User: The target is a DUF4258 domain-containing protein.

Target sequence: MKSKLAYYRESRIRHLDRSVLIEFEDGFEEVKGLFGKKKKKRPKVSLYRISKIEGQYCPLTTLWLVNYSTGEERTIKVSSERQVHTYVEEEY

Starting minibinder: NELREMAERLAEMLDDAVLDMEYYLQRIRRSGGSAKYDRRMYMKAKTRFFALLPLYRRVEALLEQ

In silico complex, binder last:
Amino acid sequence: MKSKLAYYRESRIRHLDRSVLIEFEDGFEEVKGLFGKKKKKRPKVSLYRISKIEGQYCPLTTLWLVNYSTGEERTIKVSSERQVHTYVEEEY
Amino acid sequence: NELREMAERLAEMLDDAVLDMEYYLQRIRRSGGSAKYDRRMYMKAKTRFFALLPLYRRVEALLEQ
């Protein structure tokens, strides 16, 4: 079965469905600029599946995430009002 | 000197614009082009880059005189 990712919408954490993937920050990387001499920090983002949601309607929500690319597990605590970009898998 | 410092500041601003362009372009490619916010942010960074580039080139030319 083949699939691709399609952008779905920007959603608040309190409105998430476990069927979507979310983008979330995953550190920074340093890169050398093309014109200047100073190193720059570029934010990294990763795409995650949601395995569990706790406290979704509370001011602070806990999400158990699985990195879409690596399978690495991660737990985050974020405001339920935080907006995130979401994606869905589409079969083709 | 002040001209050299101006060139350095412009170079840093150009680098920042390039990083923004790369960041939002990656997100656009991931979404298949459907993310209107990311396209807007990409174009904003691209506009900033091309506004600054001729200024940087002029300052560099003056430093070579």

Expert: Every structure and effect discussed here is predicted, and none comes from a measurement.

User: What do D16H, Y23M, Y37N and F49W do to the binder?

Expert: This candidate is predicted to bind far more weakly. In the starting design, Asp16 forms a salt bridge with target Lys40, Tyr23 rests on target Pro43 and Val45, and Phe49 meets target Phe35. The variant cannot be placed reliably, so the cause is unclear.

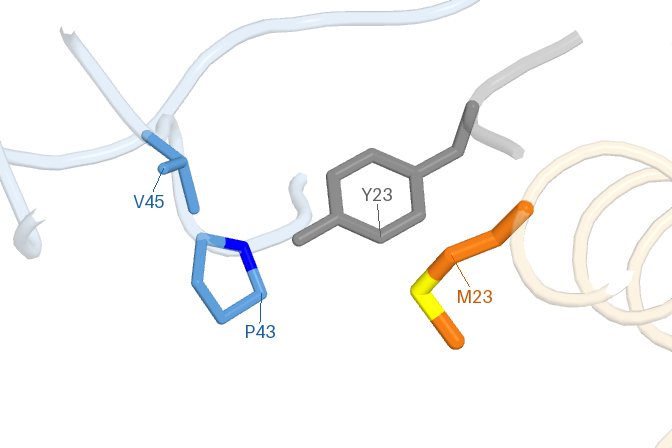
Y23M beside target Pro43 and Val45, with the old side chain gray, the new one orange and target residues blue. In every panel, a dashed line is a polar contact in that particular model; the discussion ignores those that don't recur across predictions.

User: What about D16N, L19R, Y23G and R30E?

Expert: They are expected to hurt badly, leaving no dependable pose. Arg19 would bring positive charge near target Lys40, and Glu30 negative charge near target Glu23, so repulsion may contribute.

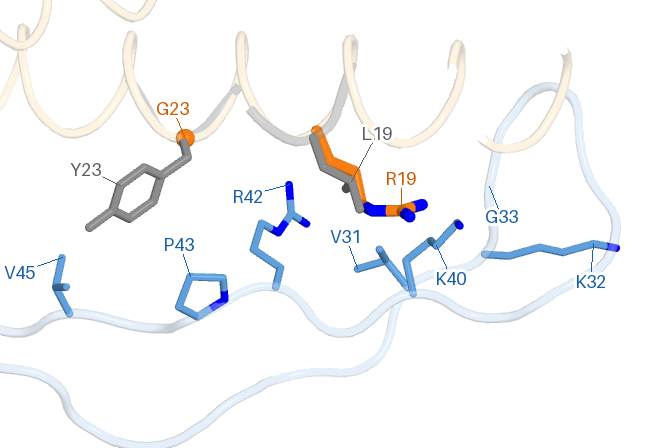
L19R and Y23G, laid onto the earlier pose, near target Val31, Lys40, Pro43 and Val45.

User: And M13Q?

Expert: It is predicted to be neutral. Neither side chain makes lasting contact with the target.

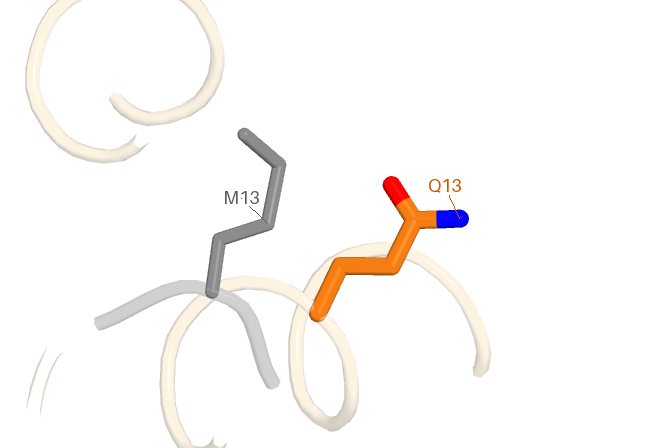
M13Q, with no target residue close enough to draw.

User: How do E12S and L19I fare?

Expert: The pair ranks higher and becomes the parent sequence. Ser12 replaces a salt bridge to target Lys40 with a hydrogen bond. Ile19 keeps leucine's contacts with target Val31 and Lys40 and adds Arg42. Its branched shape may fit these strands better, though neither mutation is tested alone.

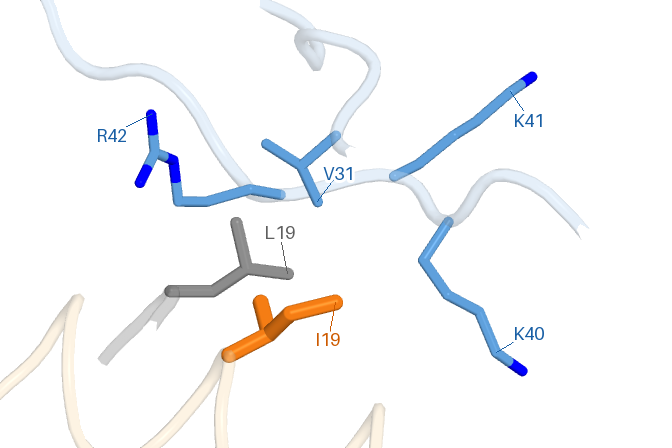
L19I among target Val31, Lys40 and Arg42.

User: What happens with E2M, A35V, R40E and L53F?

Expert: Predicted binding is about the same, so the parent sequence stays. Val35 reaches target Tyr7, Phe53 meets target Phe35 as leucine does, and binder positions 2 and 40 have no steady partner.

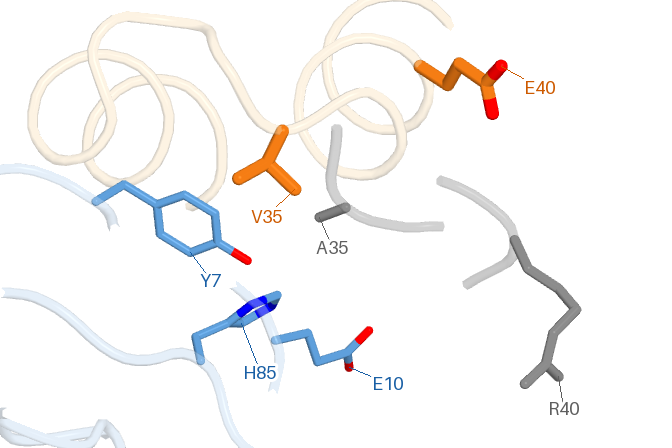
A35V and R40E with target Tyr7, Glu10 and His85.

User: And D15F, Y23K, R30V and Y37F?

Expert: This candidate ranks far lower, and its placement is uncertain. Binder Asp15 normally hydrogen-bonds to the backbone of target Leu34, Phe35 and Gly36. A phenyl ring cannot do that, which is one plausible cause among several.

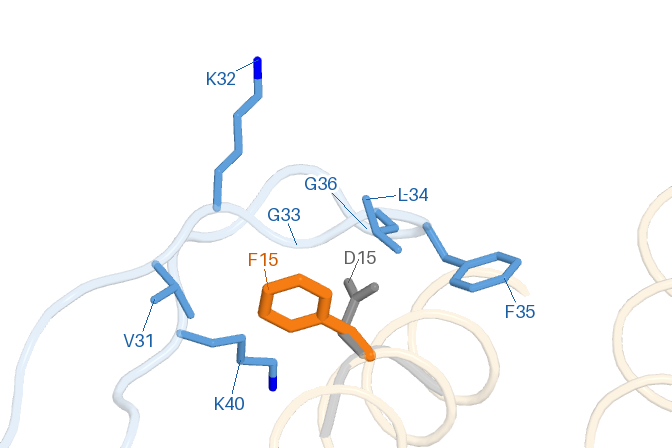
D15F, laid onto the earlier pose, by target Leu34, Phe35 and Gly36.

User: What about A11L, D16T, Y23L and F49Y?

Expert: Together they are predicted to weaken binding greatly, and no trustworthy pose emerges. Leu11 and Tyr49 might crowd target Phe35, while Thr16 lacks the charge that pairs with target Lys40.

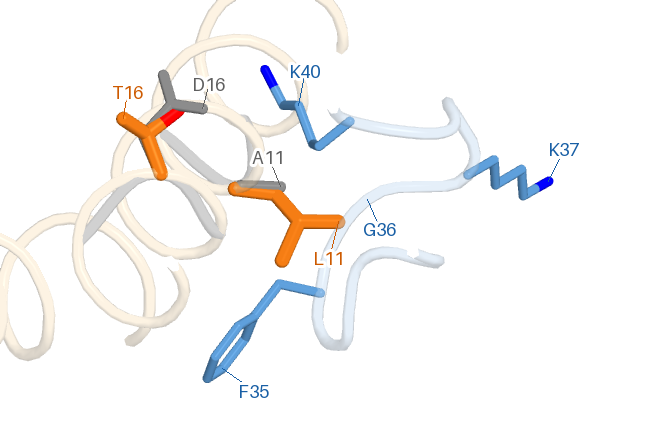
A11L and D16T, laid onto the earlier pose, near target Phe35 and Lys40.

User: What does A35I do?

Expert: It is predicted to bind much more tightly and is carried forward. Ala35, in the binder's loop, only grazes target His85, whereas isoleucine packs against both His85 and Tyr7. Binder Ser34 also settles against target Tyr7. Isoleucine's hydrophobic bulk and shape probably suit these two rings.

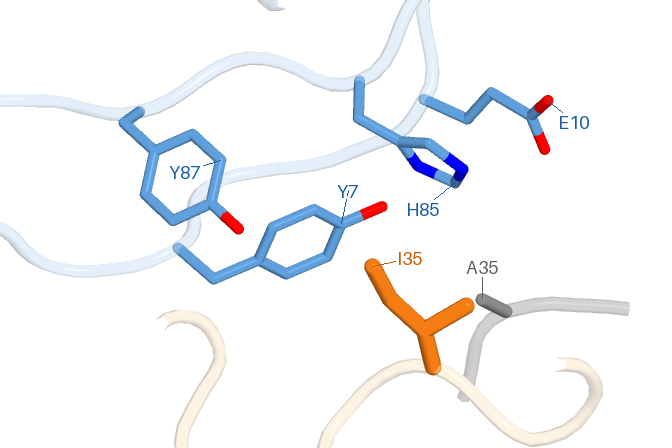
A35I beside target Tyr7 and His85.

User: And R30W?

Expert: It ranks lower. Arg30 pairs with target Glu23 and touches Leu47 and Tyr87, while tryptophan lies against target Leu5 and Leu47. In this setting, the new packing apparently does not repay the lost salt bridge.

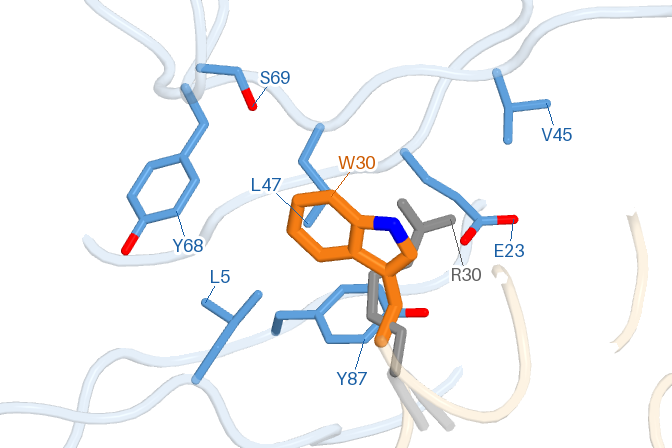
R30W among target Leu5, Glu23, Leu47 and Tyr87.

User: How about S12E, D15E, I35A and R57E?

Expert: The set is predicted to be strongly deleterious, with no reliable pose. It undoes the isoleucine gain, and the longer Glu15 may misfit the target backbone that Asp15 holds.

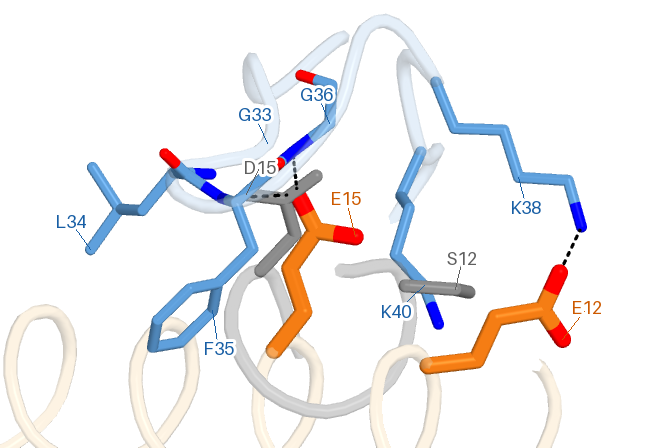
D15E and S12E near target Leu34, Phe35, Gly36 and Lys40.

User: What comes of S12D, D20Q, R27K and L53F?

Expert: They are expected to help, and all four enter the parent sequence. Asp12 turns the hydrogen bond with target Lys40 into a salt bridge. Lys27 keeps arginine's pairing with target Glu23 and adds packing against Val45. Phe53 stays on target Phe35, and Gln20 has no steady partner. Better charge pairing and packing may both contribute, but no single mutation can be credited.

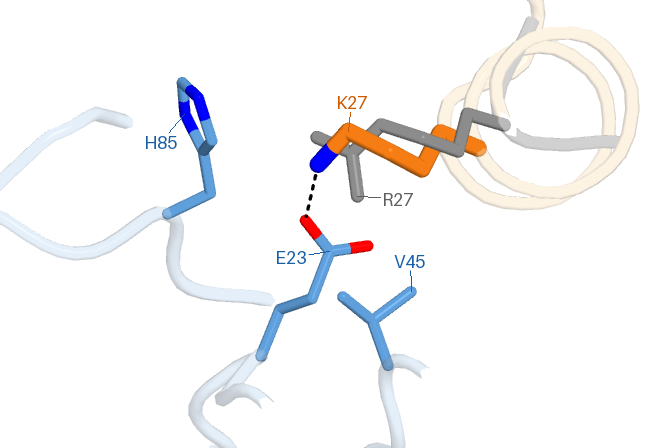
R27K with target Glu23, Val45 and His85.

User: What does R30W do in this background?

Expert: Here it is predicted to be neutral, and it is not kept. Arginine's salt bridge to target Glu23 and hydrogen bond to the Val45 backbone disappear, but tryptophan spreads over target Leu5, Glu23, Val45, Ser46, Leu47 and Tyr87. This broader packing may offset the loss.

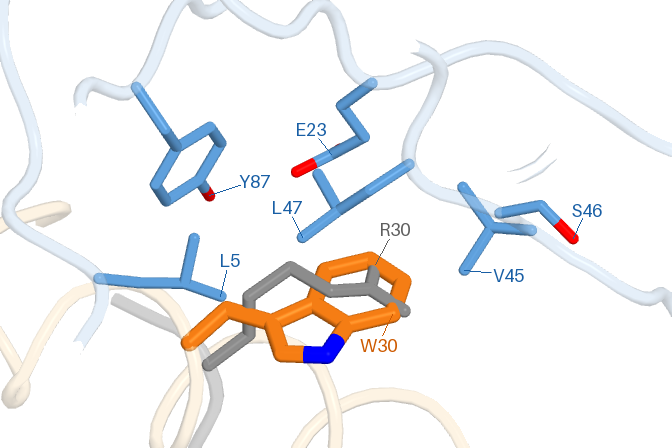
R30W beside target Leu5, Glu23, Val45, Ser46, Leu47 and Tyr87.

User: And R30W together with I35P?

Expert: That candidate ranks far lower. Since R30W alone changes little, suspicion falls on Pro35. It still touches target Tyr7 and His85, so its contacts do not explain the drop, but proline may constrain the binder's loop unfavorably.

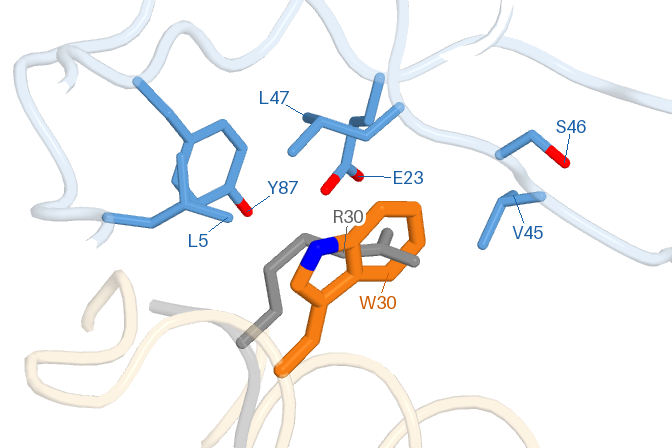
R30W near target Glu23, Val45, Ser46 and Leu47.

User: What about A11V, E22Q, S34W and I35S?

Expert: Much weaker binding is predicted. Gln22 gives up the salt bridge to target Arg42, Trp34 shifts from target Tyr7 to Lys4 and Ala6, and Ser35 keeps target Tyr7 but loses His85. Binder Asp38 also approaches the like-charged target Glu23. Any of these could matter.

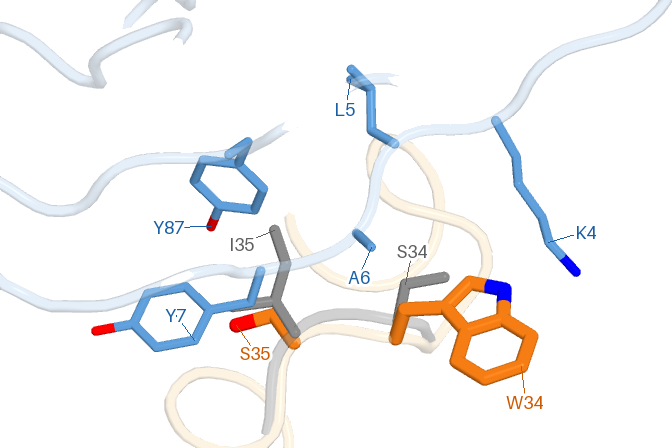
S34W and I35S near target Lys4, Ala6 and Tyr7, with the old binder laid onto the new pose.

User: And R57Q?

Expert: The ranking hardly moves, and Arg57 stays. Neither residue engages the target consistently.

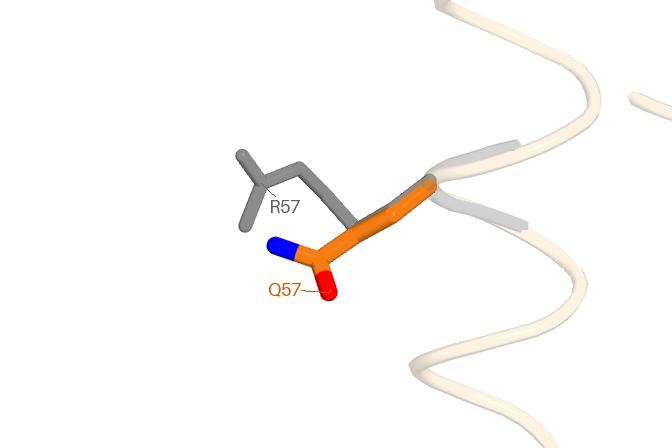
R57Q, with no target residue within drawing range.

User: How does I19F fare?

Expert: It is expected to hurt severely. Ile19 nestles among target Val31, Lys40 and Arg42, while phenylalanine merely brushes Arg42. Binder Val18 also loses target Leu34. The rigid ring probably fits poorly in a space that accepts leucine or isoleucine.

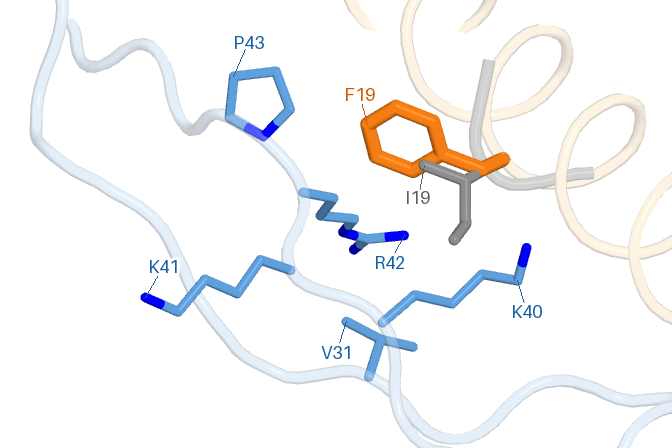
I19F with target Val31, Lys40 and Arg42.

User: What do K27R and I35A do?

Expert: They are predicted to weaken binding sharply. Arg27 retains the salt bridge to target Glu23 but trades Val45 for His85. Ala35 lets go of target Tyr7 and His85, likely a major cost given the earlier effect of A35I alone.

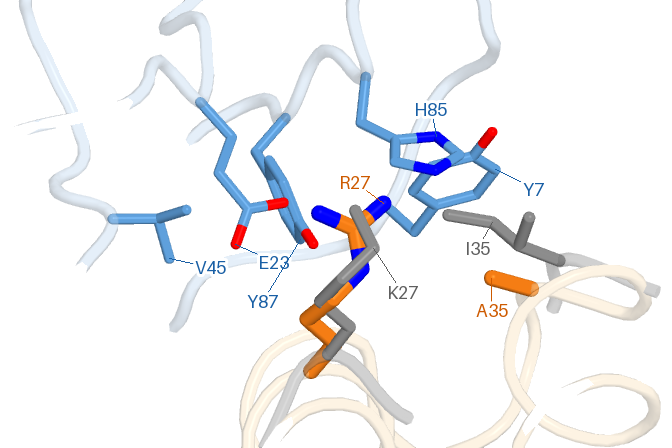
K27R and I35A near target Tyr7, Glu23, Val45 and His85.

User: What about K27H, S31A, I35Y and Y56I?

Expert: This combination ranks far lower. Tyr35 keeps isoleucine's partners and adds a hydrogen bond to target Glu10. However, His27 exchanges the salt bridge to target Glu23 for hydrogen bonds, Ala31 loses target Tyr87, and Ile56 leaves target Phe35. The losses may outweigh the added bond.

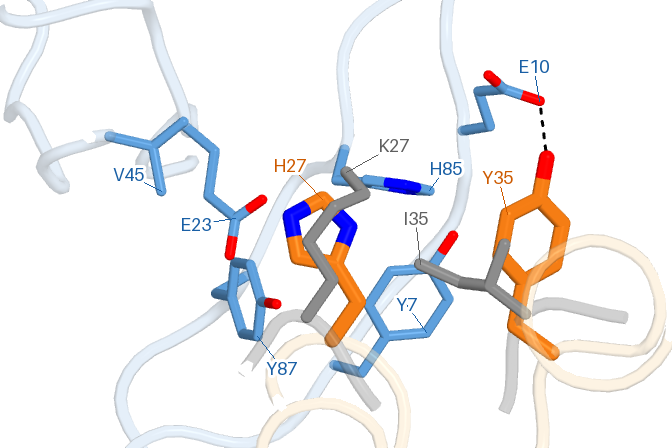
I35Y and K27H among target Tyr7, Glu10, Glu23 and His85.

User: And D12E, I35A, K36P and F50N?

Expert: They are predicted to be highly deleterious. Glu12 preserves the salt bridge to target Lys40, but Ala35 loses target Tyr7 and scarcely reaches His85. Binder positions 36 and 50 lack steady target contacts, though proline and asparagine could unsettle the second helix.

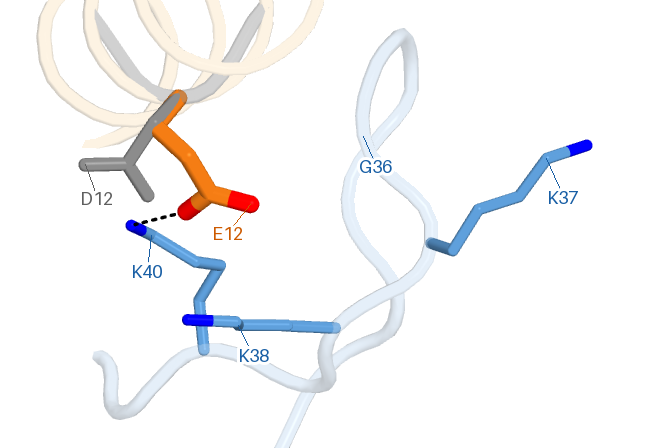
D12E beside target Lys38 and Lys40, with the old binder laid onto the new pose.

User: Which design ranks highest overall?

Expert: The one carrying E12D, L19I, D20Q, R27K, A35I and L53F relative to the start. It is predicted to bind far more tightly than the starting design, with a confidently modelled interface.

Final sequence: NELREMAERLADMLDDAVIQMEYYLQKIRRSGGSIKYDRRMYMKAKTRFFALFPLYRRVEALLEQ

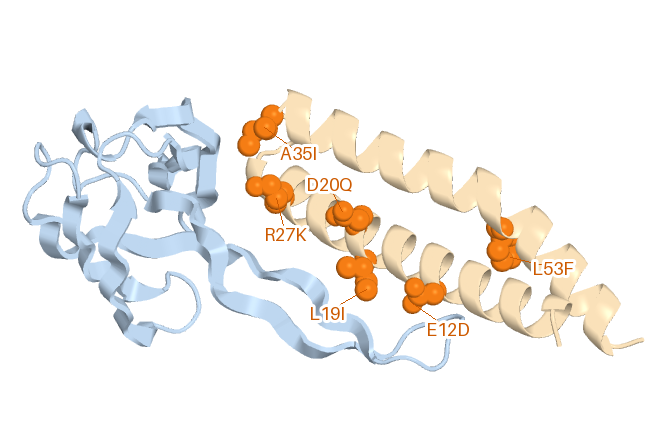
The final complex, with the target pale blue, the binder pale orange and side chains that differ from the start as orange spheres.

User: What does this target want from a binder?

Expert: The predictions most clearly favor isoleucine at binder position 35, against target Tyr7 and His85, and a branched aliphatic residue at 19, among target Val31, Lys40 and Arg42.

Other preferences rest mainly on modelled contacts and combined mutations. Binder Asp15 holds the backbone of the target loop around Phe35, whose ring is surrounded by binder Ala11, Leu14, Phe49, Phe53 and Tyr56. Binder Tyr23 covers target Pro43 and Val45. Acidic residues at binder positions 12, 16 and 22 complement target Lys40 and Arg42, while basic ones at 27 and 30 complement target Glu23. Tryptophan at 30 is neutral at best.

The predictions argue against phenylalanine at 19 and alanine or proline at 35. They also suggest caution with binder Asp15, Asp16 and Tyr23: every candidate replacing one of them ranks far lower, although always alongside other mutations.